Q: The last residue of the target, a leucine, lies within the binding site. The target is an IPExxxVDY family protein from a Bacteroidales bacterium.

Its sequence: MSSINLIHLKQRKSHKLEGTHELPFALIAISCSESLLKTVWNINNKLNINLKEFETSIQLKENPNVFFPVFSDHSTSDVVFYNLIPNKSSNNLLVKELPRIDFIFELSGEIKKTEIVSIIKELKQIQGIVAAIEIEADRIKRKSAFIQL

The starting 64-residue minibinder: MRDEIIARLRALAEAIKRSMRDPNRPHPVEFPLDDEIYIRVRPGNGPEVLRRLDRQIEVFARLQ

Structure prediction before any mutation:
């Protein structure tokens, strides 16, 4: 690796404070071999939160009979809101860019980068979760599904 | 980006409030989120959705 590349990398990263998250929400893509309800149960136990099915769902315009249920916890924390949404329903994808992802876990509100890193580490310890990766909302066409929950 | 999110939350809350005041509007009611998806609010769930939106707006407004 050339010394010039190292210098440019240092200059570009000098001002980001650790623990500060740029957006008021974060998305974690989860690949999982367990069912939705089992995954909800496992996440609740591991993170000590209380995701429950909310009687509001996301509906596709192109297929109005396709609904994605929302599991949410807006009560455990005063400042952080948690949502889990299946990426697959009735042979349709919510986030088409991620066809192999089973669930999207969202945090919104007052969140920190260290908190996101910690949650990803904990999710990876859950039986059945094969992958847990933070995703960039700007790369998702349907990001409105997660902004307004 | 925060101000845009708050504006979207407020617009959604106002749309839901207007729907709840309309005695002729059938339920459940779909509210567009963008050009591909709706949020579907079932009958009787409007007040809980509004309460959640108000809390989200309050928290987001305090963020720097």
């Amino acid at each position: 690796m050339s010394s010039i590349n190292l210098i440019h990398l240092k200059q570009r990263k000098s001002h980001k404070l650790e623990g500060t998250h740029e957006l008021p929400f974060a998305l974690i893509a989860i690949s999982c071999s367990e069912s939705l309800l089992k995954t909800v149960w496992n996440i609740n136990n591991k993170l000590n939160i209380n995701l429950k099915e909310f009687e509001t769902s996301i509906q596709l315009k192109e297929n109005p009979n396709v609904f994605f249920p929302v599991f949410s916890d807006h009560s455990t924390s005063d400042v952080v809101f948690y949502n889990l949404i299946p990426n697959k329903s009735s042979n349709n994808l919510l986030v088409k860019e991620l066809p192999r992802i089973d669930f999207i876990f969202e945090l919104s509100g007052e969140i920190k980068k260290t908190e996101i890193v910690s949650i990803i580490k904990e999710l990876k310890q859950i039986q059945g979760i094969v992958a847990a990766i933070e995703i960039e909302a700007d790369r998702i066409k349907r990001k409105s599904a997660f902004i307004q929950l | 980006m925060r101000d845009e999110i708050i504006a979207r939350l407020r617009a959604l809350a106002e749309a839901i409030k207007r729907s709840m005041r309309d005695p002729n509007r059938p339920h459940p009611v779909e509210f567009p989120l963008d050009d591909e998806i709706y949020i579907r609010v079932r009958p009787g769930n409007g007040p809980e959705v509004l309460r959640r939106l108000d809390r989200q707006i309050e928290v987001f407004a305090r963020l720097q």

How do they meet?

A: Every structure and binding outcome here is a computed prediction rather than a measurement. The binder's second strand pairs with the target backbone from S57 to K61. Its second helix lies across target F54, H74 and F81, while both its first helix and first strand reach target S144 and Q148. Each variant changes the reference, the best binder so far, and replaces it only if predicted affinity increases.

Q: What does L12V/E30D/E36L do to the starting design?

A: Predicted affinity decreases sharply. Binder L36 keeps the backbone pairing with target K61 but cannot form the glutamate's salt bridges to target K141 and R142. V12 loses a marginal contact with target Q148, and D30 hydrogen bonds to target Q59. No single change can be blamed.

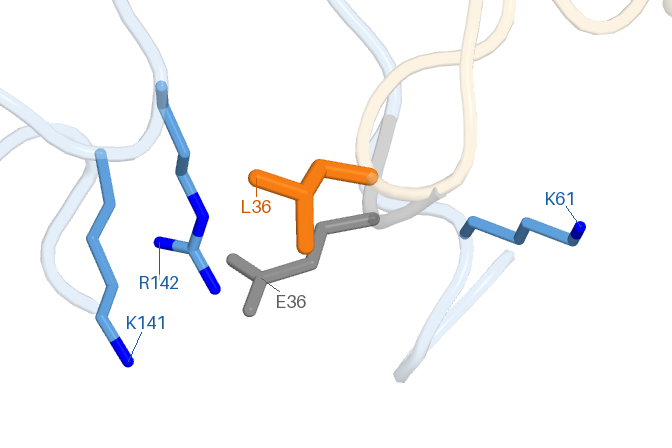
E36L beside target K61, K141 and R142, with the old side chain gray, the new one orange and target residues blue. Only one of the repeated predictions is pictured each time, with dashes for its possible hydrogen bonds; the text follows the consensus of the predictions, so the two can differ.

Q: And D34E/D35E, which lengthens two neighboring acids?

A: Predicted affinity decreases. Binder E35 now rests against target K141 and R142, but position 34 loses its hydrogen bond to target K61, and binder E36 loses both salt bridges. Charge is conserved, so the geometry of this turn probably matters.

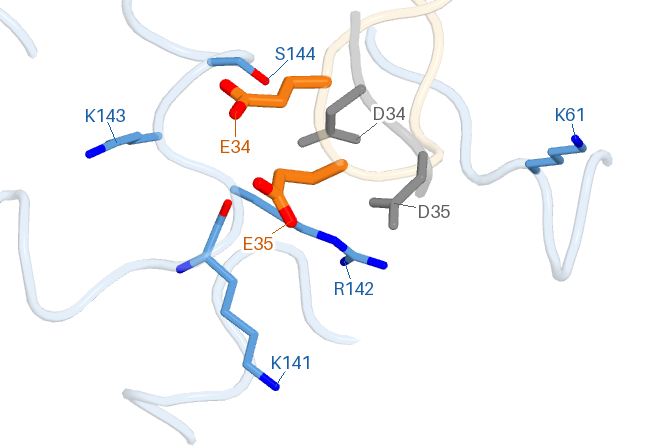
D34E/D35E near target K61, K141, R142 and S144.

Q: What about L33M/E36L?

A: There is a large decrease in predicted affinity. In the binder's first strand, L33 lies against target S144 and Q148, whereas the more flexible methionine finds no stable partner. L36 again forfeits the salt bridges, so either change could contribute.

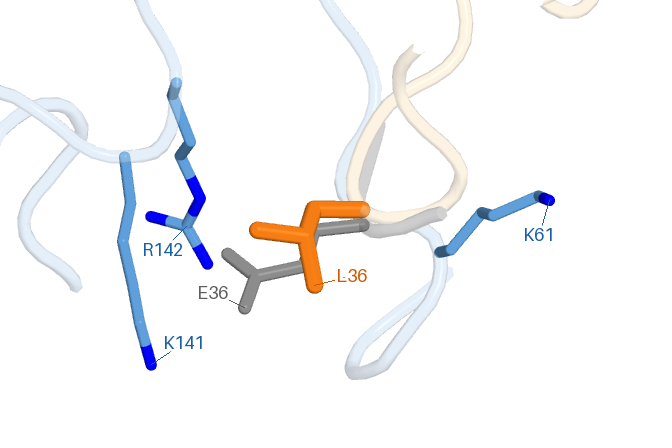
E36L with target K61, K141 and R142.

Q: How does E36R/V41I/V59I fare?

A: Predicted affinity goes down. Binder R36 puts positive charge near target K96 and R142, plausibly causing repulsion. The isoleucines alter little: I41 only grazes the target, and I59 keeps the valine's contacts while adding target E110.

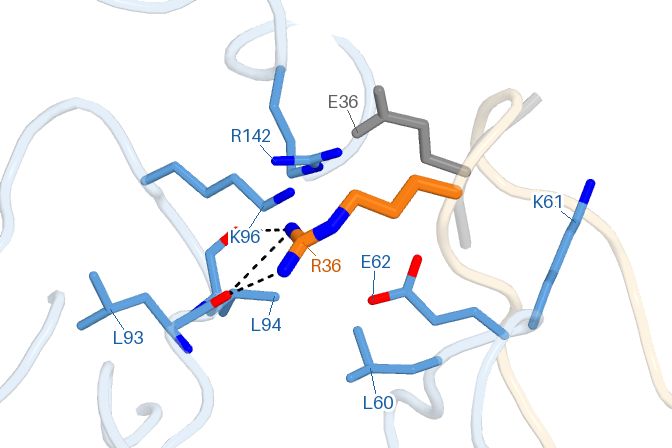
E36R near target K61, K96 and R142.

Q: R8L/L63A alters both ends of the binder. What follows?

A: A steep fall in predicted affinity. Binder L8 still touches target Q148 but lacks the arginine's hydrogen bond to target S144. A63 is too short to cover target P24, G109 and E110 as the leucine does, and that lost packing may be costly.

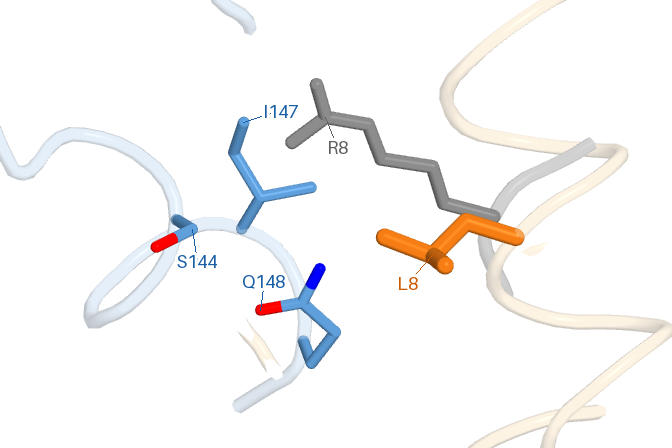
R8L beside target S144, I147 and Q148.

Q: What happens with E30Q/D34L?

A: Predicted affinity decreases greatly, and the binder shifts on the target. Its Q30 adds a hydrogen bond to target Q59, while position 34 trades a bond with target K61 for one with target S144. A bulky nonpolar group may fit poorly beside this polar turn.

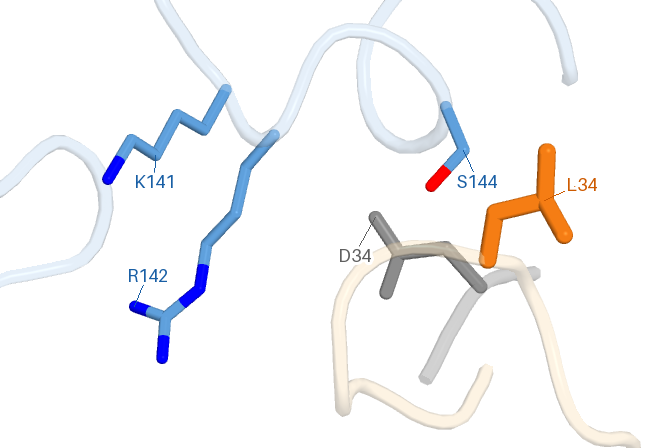
D34L near target K141, R142 and S144.

Q: And I37N/Q56Y?

A: Predicted affinity drops far below the reference. Binder I37 nestles among target I58, R142, S144 and A145, but the polar asparagine retains only I58. In the second helix, Y56 hydrogen bonds to target N83 instead of the backbone of target L149, the terminal leucine. Either loss could loosen the fit.

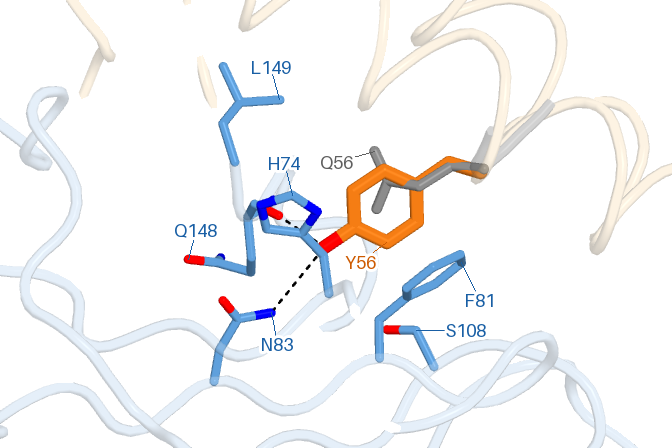
Q56Y among target F81, N83, Q148 and L149.

Q: What comes of E36D/R52F?

A: Predicted affinity decreases. The shorter binder D36 keeps only the salt bridge to target R142. F52 still meets target F54 and H74 and adds F81 and L149, yet cannot make the arginine's hydrogen bond to target S72. Broader nonpolar contact does not rescue the pair.

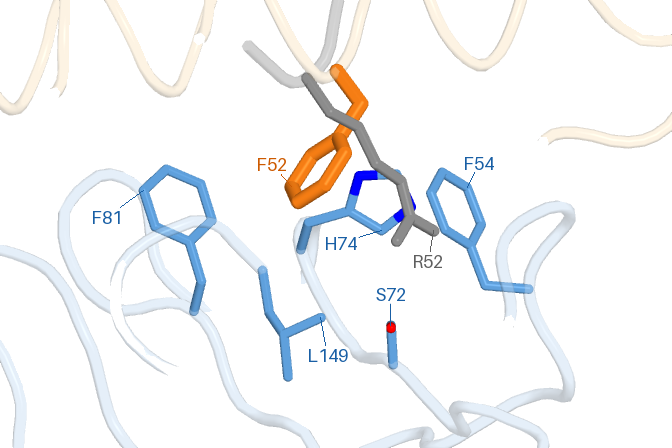
R52F among target F54, S72, H74, F81 and L149.

Q: I37Y/R40Q/V59F brings in two rings. With what result?

A: Predicted affinity decreases steeply, with a shifted pose. Binder Y37 leaves target S144 and A145 and reaches L60 and F68. Binder F59 abandons target V79, F81 and G109 for P24, and Q40 keeps its backbone pairing but loses target F67. The rings may be too large for the original fit.

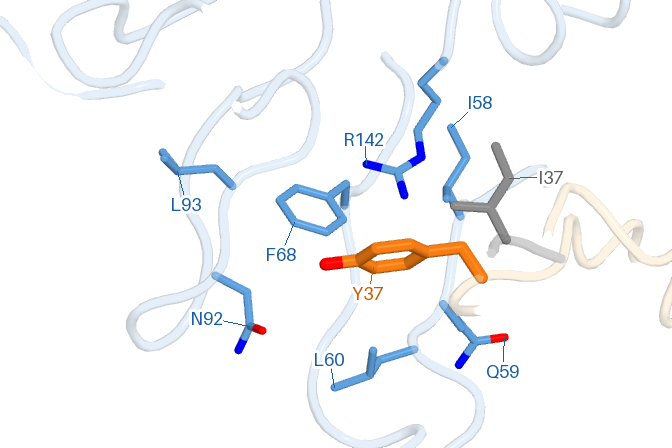
I37Y near target I58, L60, F68 and R142.

Q: What about L33N/V41H/V59F?

A: The decrease in predicted affinity is large. Binder N33 gives up target S144 and Q148, and binder F59 again leaves target V79 and F81. A new hydrogen bond from H41 to target T56 apparently cannot offset the lost packing.

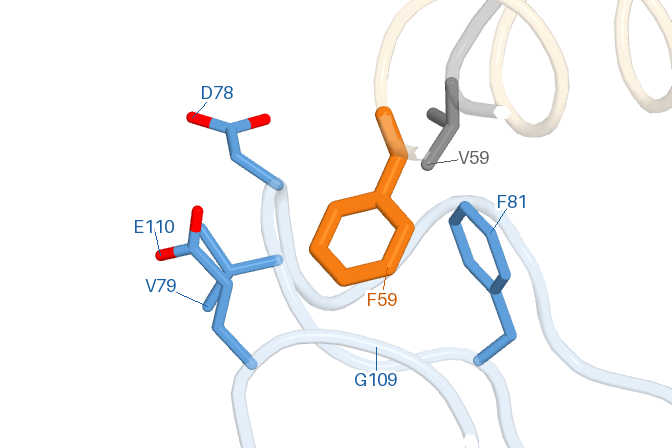
V59F near target V79, F81, G109 and E110.

Q: And Y38L/R52N?

A: Predicted affinity is lower. Binder L38 preserves the tyrosine's backbone pairing and its contacts with target Q59 and K61. The short N52 hardly reaches target F54 and H74 and loses the bond to S72, making it the likelier cause.

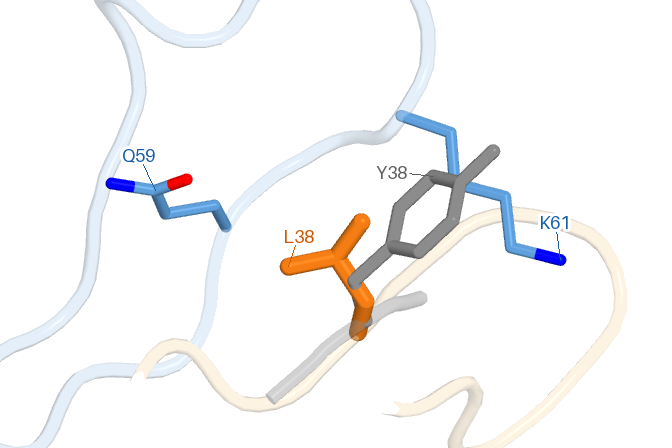
Y38L beside target Q59 and K61.

Q: What does D34G/E36G do?

A: Predicted affinity increases, and this variant becomes the reference. Binder G36 keeps the backbone pairing with target K61, while G34 has almost no contact. Binder L33 gains target A145 and a backbone bond to Q148, and D35 settles against target K141. Glycine permits backbone angles that other residues resist, so the turn may seat better. The salt bridges from position 36 are evidently dispensable in this pair.

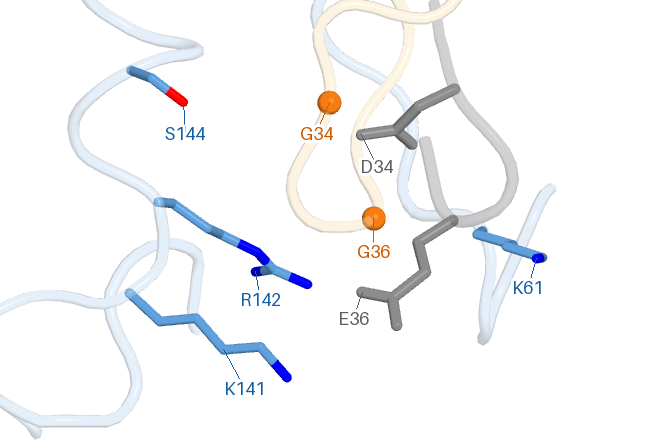
D34G/E36G near target K61, K141, R142 and S144.

Q: From there, what about R8E/N45D/L63G?

A: Predicted affinity decreases. Binder N45 hydrogen bonds to target E55, whereas aspartate loses those bonds and sets like charges together. G63 gives up the packing on target P24, G109 and E110, and E8 only brushes target Q148. Repulsion and lost packing could both contribute.

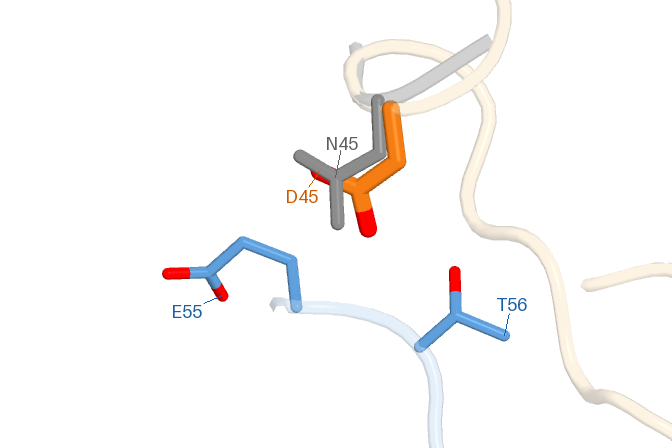
N45D beside target E55 and T56.

Q: How does L9K/E30R/L33I compare?

A: Predicted affinity rises, making this the new reference. Binder K9 replaces packing on target Q148 with a hydrogen bond to the backbone of target I147. I33 stays against Q148 and bonds through its backbone to target S144, while R30 still lies on target Q59. Binder D35 also gains bonds to the backbone of target K143 and S144. The three changes cannot be credited separately.

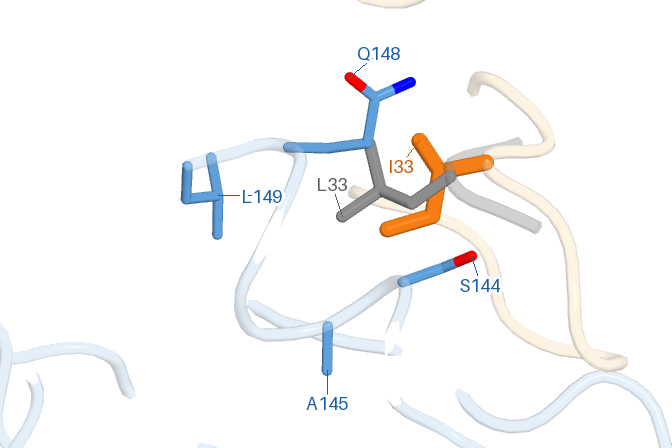
L33I near target S144, A145, Q148 and L149.

Q: And R8A/I39L?

A: Predicted affinity is essentially unchanged, so the reference stays. Binder A8 loses the hydrogen bond to target S144 but makes a backbone bond to Q148. L39 keeps target T56 and loses L149. Neither lost contact seems essential here.

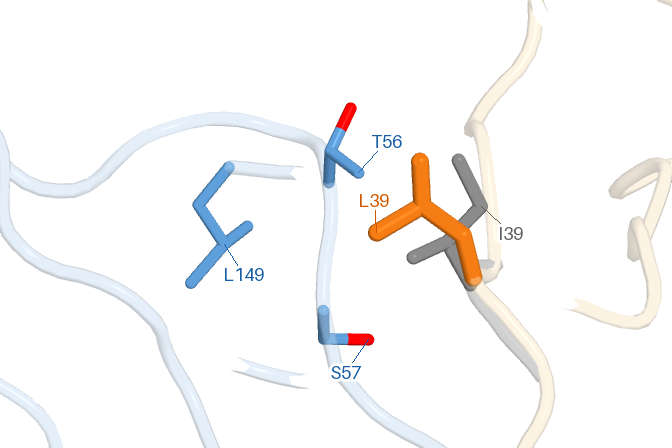
I39L near target T56, S57 and L149.

Q: What follows from R30N/R52Y/L63M?

A: A decrease in predicted affinity. Binder N30 hydrogen bonds to target Q59, M63 adds target P24, and Y52 gains target F81, N83 and L149. However, the bond to target S72 disappears, as with every replacement of R52, and binder R42 loses its backbone pairing with target E55. Those losses may outweigh the gains.

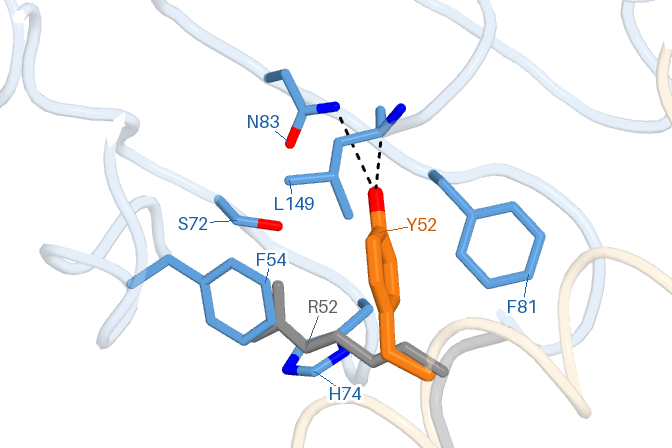
R52Y among target F54, S72, H74, F81, N83 and L149.

Q: What if R55K joins the earlier pair, giving R8A/I39L/R55K?

A: Predicted affinity stays about level, and the reference is retained. Binder A8 and L39 behave as before. K55 loses the arginine's hydrogen bond to the backbone of target D78 but lies against D78 and F81, so another long, positive side chain appears to serve.

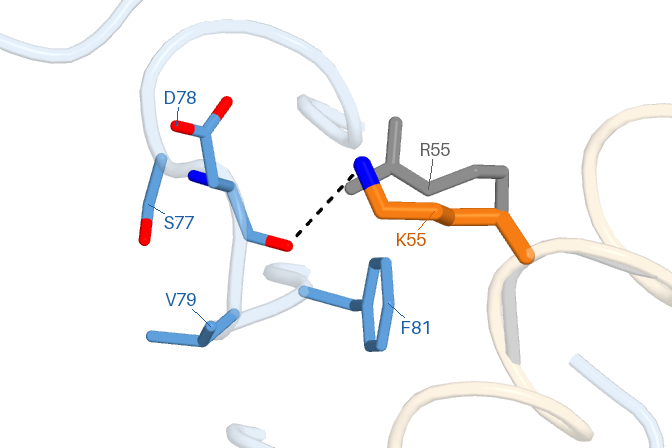
R55K near target D78, V79 and F81.

Q: And D35N/I39E/R55W?

A: Predicted affinity decreases sharply, and the model cannot place the binder reliably. In the reference, binder D35 bonds to target K143 and S144, I39 rests on target T56 and L149, and R55 on target F81. Removing one charge, putting another in a packed position and adding a bulky ring could each hurt, but no dependable contacts distinguish them.

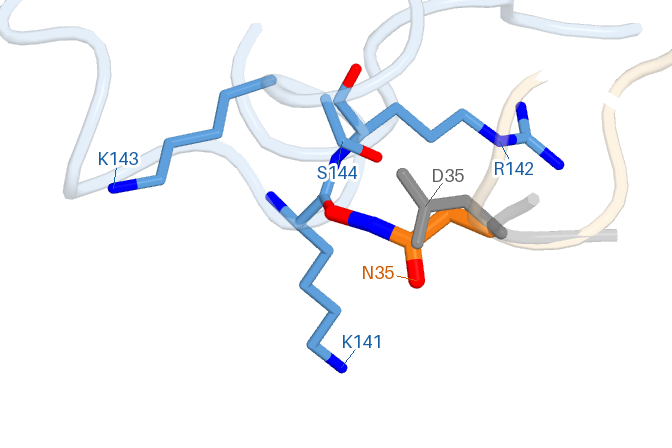
D35N with target K141, R142, K143 and S144.

Q: What about R55K/Q56S?

A: Predicted affinity falls a long way, and the pose moves. Neither new binder residue holds a lasting contact, so their packing on target F81 and bonds to the backbone of target D78 and L149 vanish. R55K is tolerated alongside R8A/I39L, which points to the short serine, though Q56S is never tested alone.

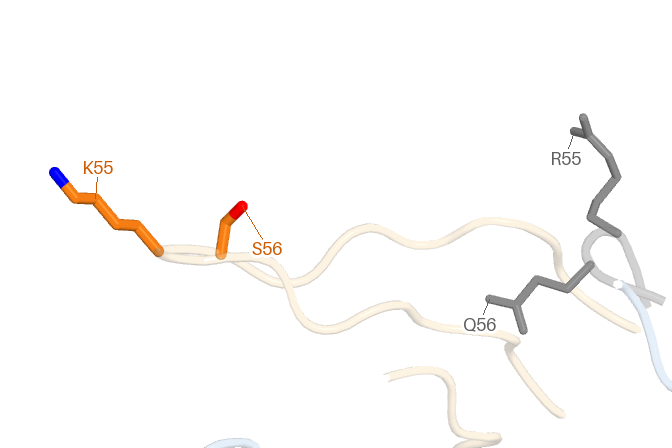
R55K/Q56S, with the old binder laid onto the new pose and no target residue close enough to draw.

Q: Which design is best overall?

A: The one carrying L9K/E30R/L33I/D34G/E36G. Its predicted affinity is higher than the starting design's, and its interface is modelled with confidence.

Its sequence: MRDEIIARKRALAEAIKRSMRDPNRPHPVRFPIGDGIYIRVRPGNGPEVLRRLDRQIEVFARLQ

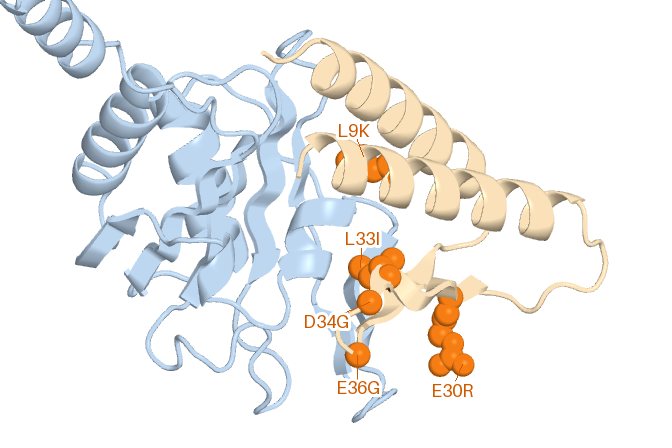
The final complex, with the target pale blue, the binder pale orange and side chains that differ from the start as orange spheres.

Q: What does this target want from a binder?

A: The predictions favor backbone pairing from binder positions 36, 38, 40 and 42 to target K61, Q59, S57 and E55. They favor glycines at binder 34 and 36 around D35, which bonds to target K143 and S144. Branched nonpolar side chains suit binder 33, 37 and 39, and K9 can reach the backbone of target I147.

Along the binder's second helix, they favor neutral N45 beside target E55, and R52 spanning target F54 and H74 while bonding to S72. Arginine or lysine at binder 55 and glutamine at 56 cover target F81, with the glutamine bonding to target L149. Small V59 and larger L63 pack around target G109.

Variants fare worse with rings at binder 37, 52 or 59, like charges facing target E55 or R142, or shortened side chains at binder 52, 56 or 63. Because the changes come in groups, these preferences remain inferences.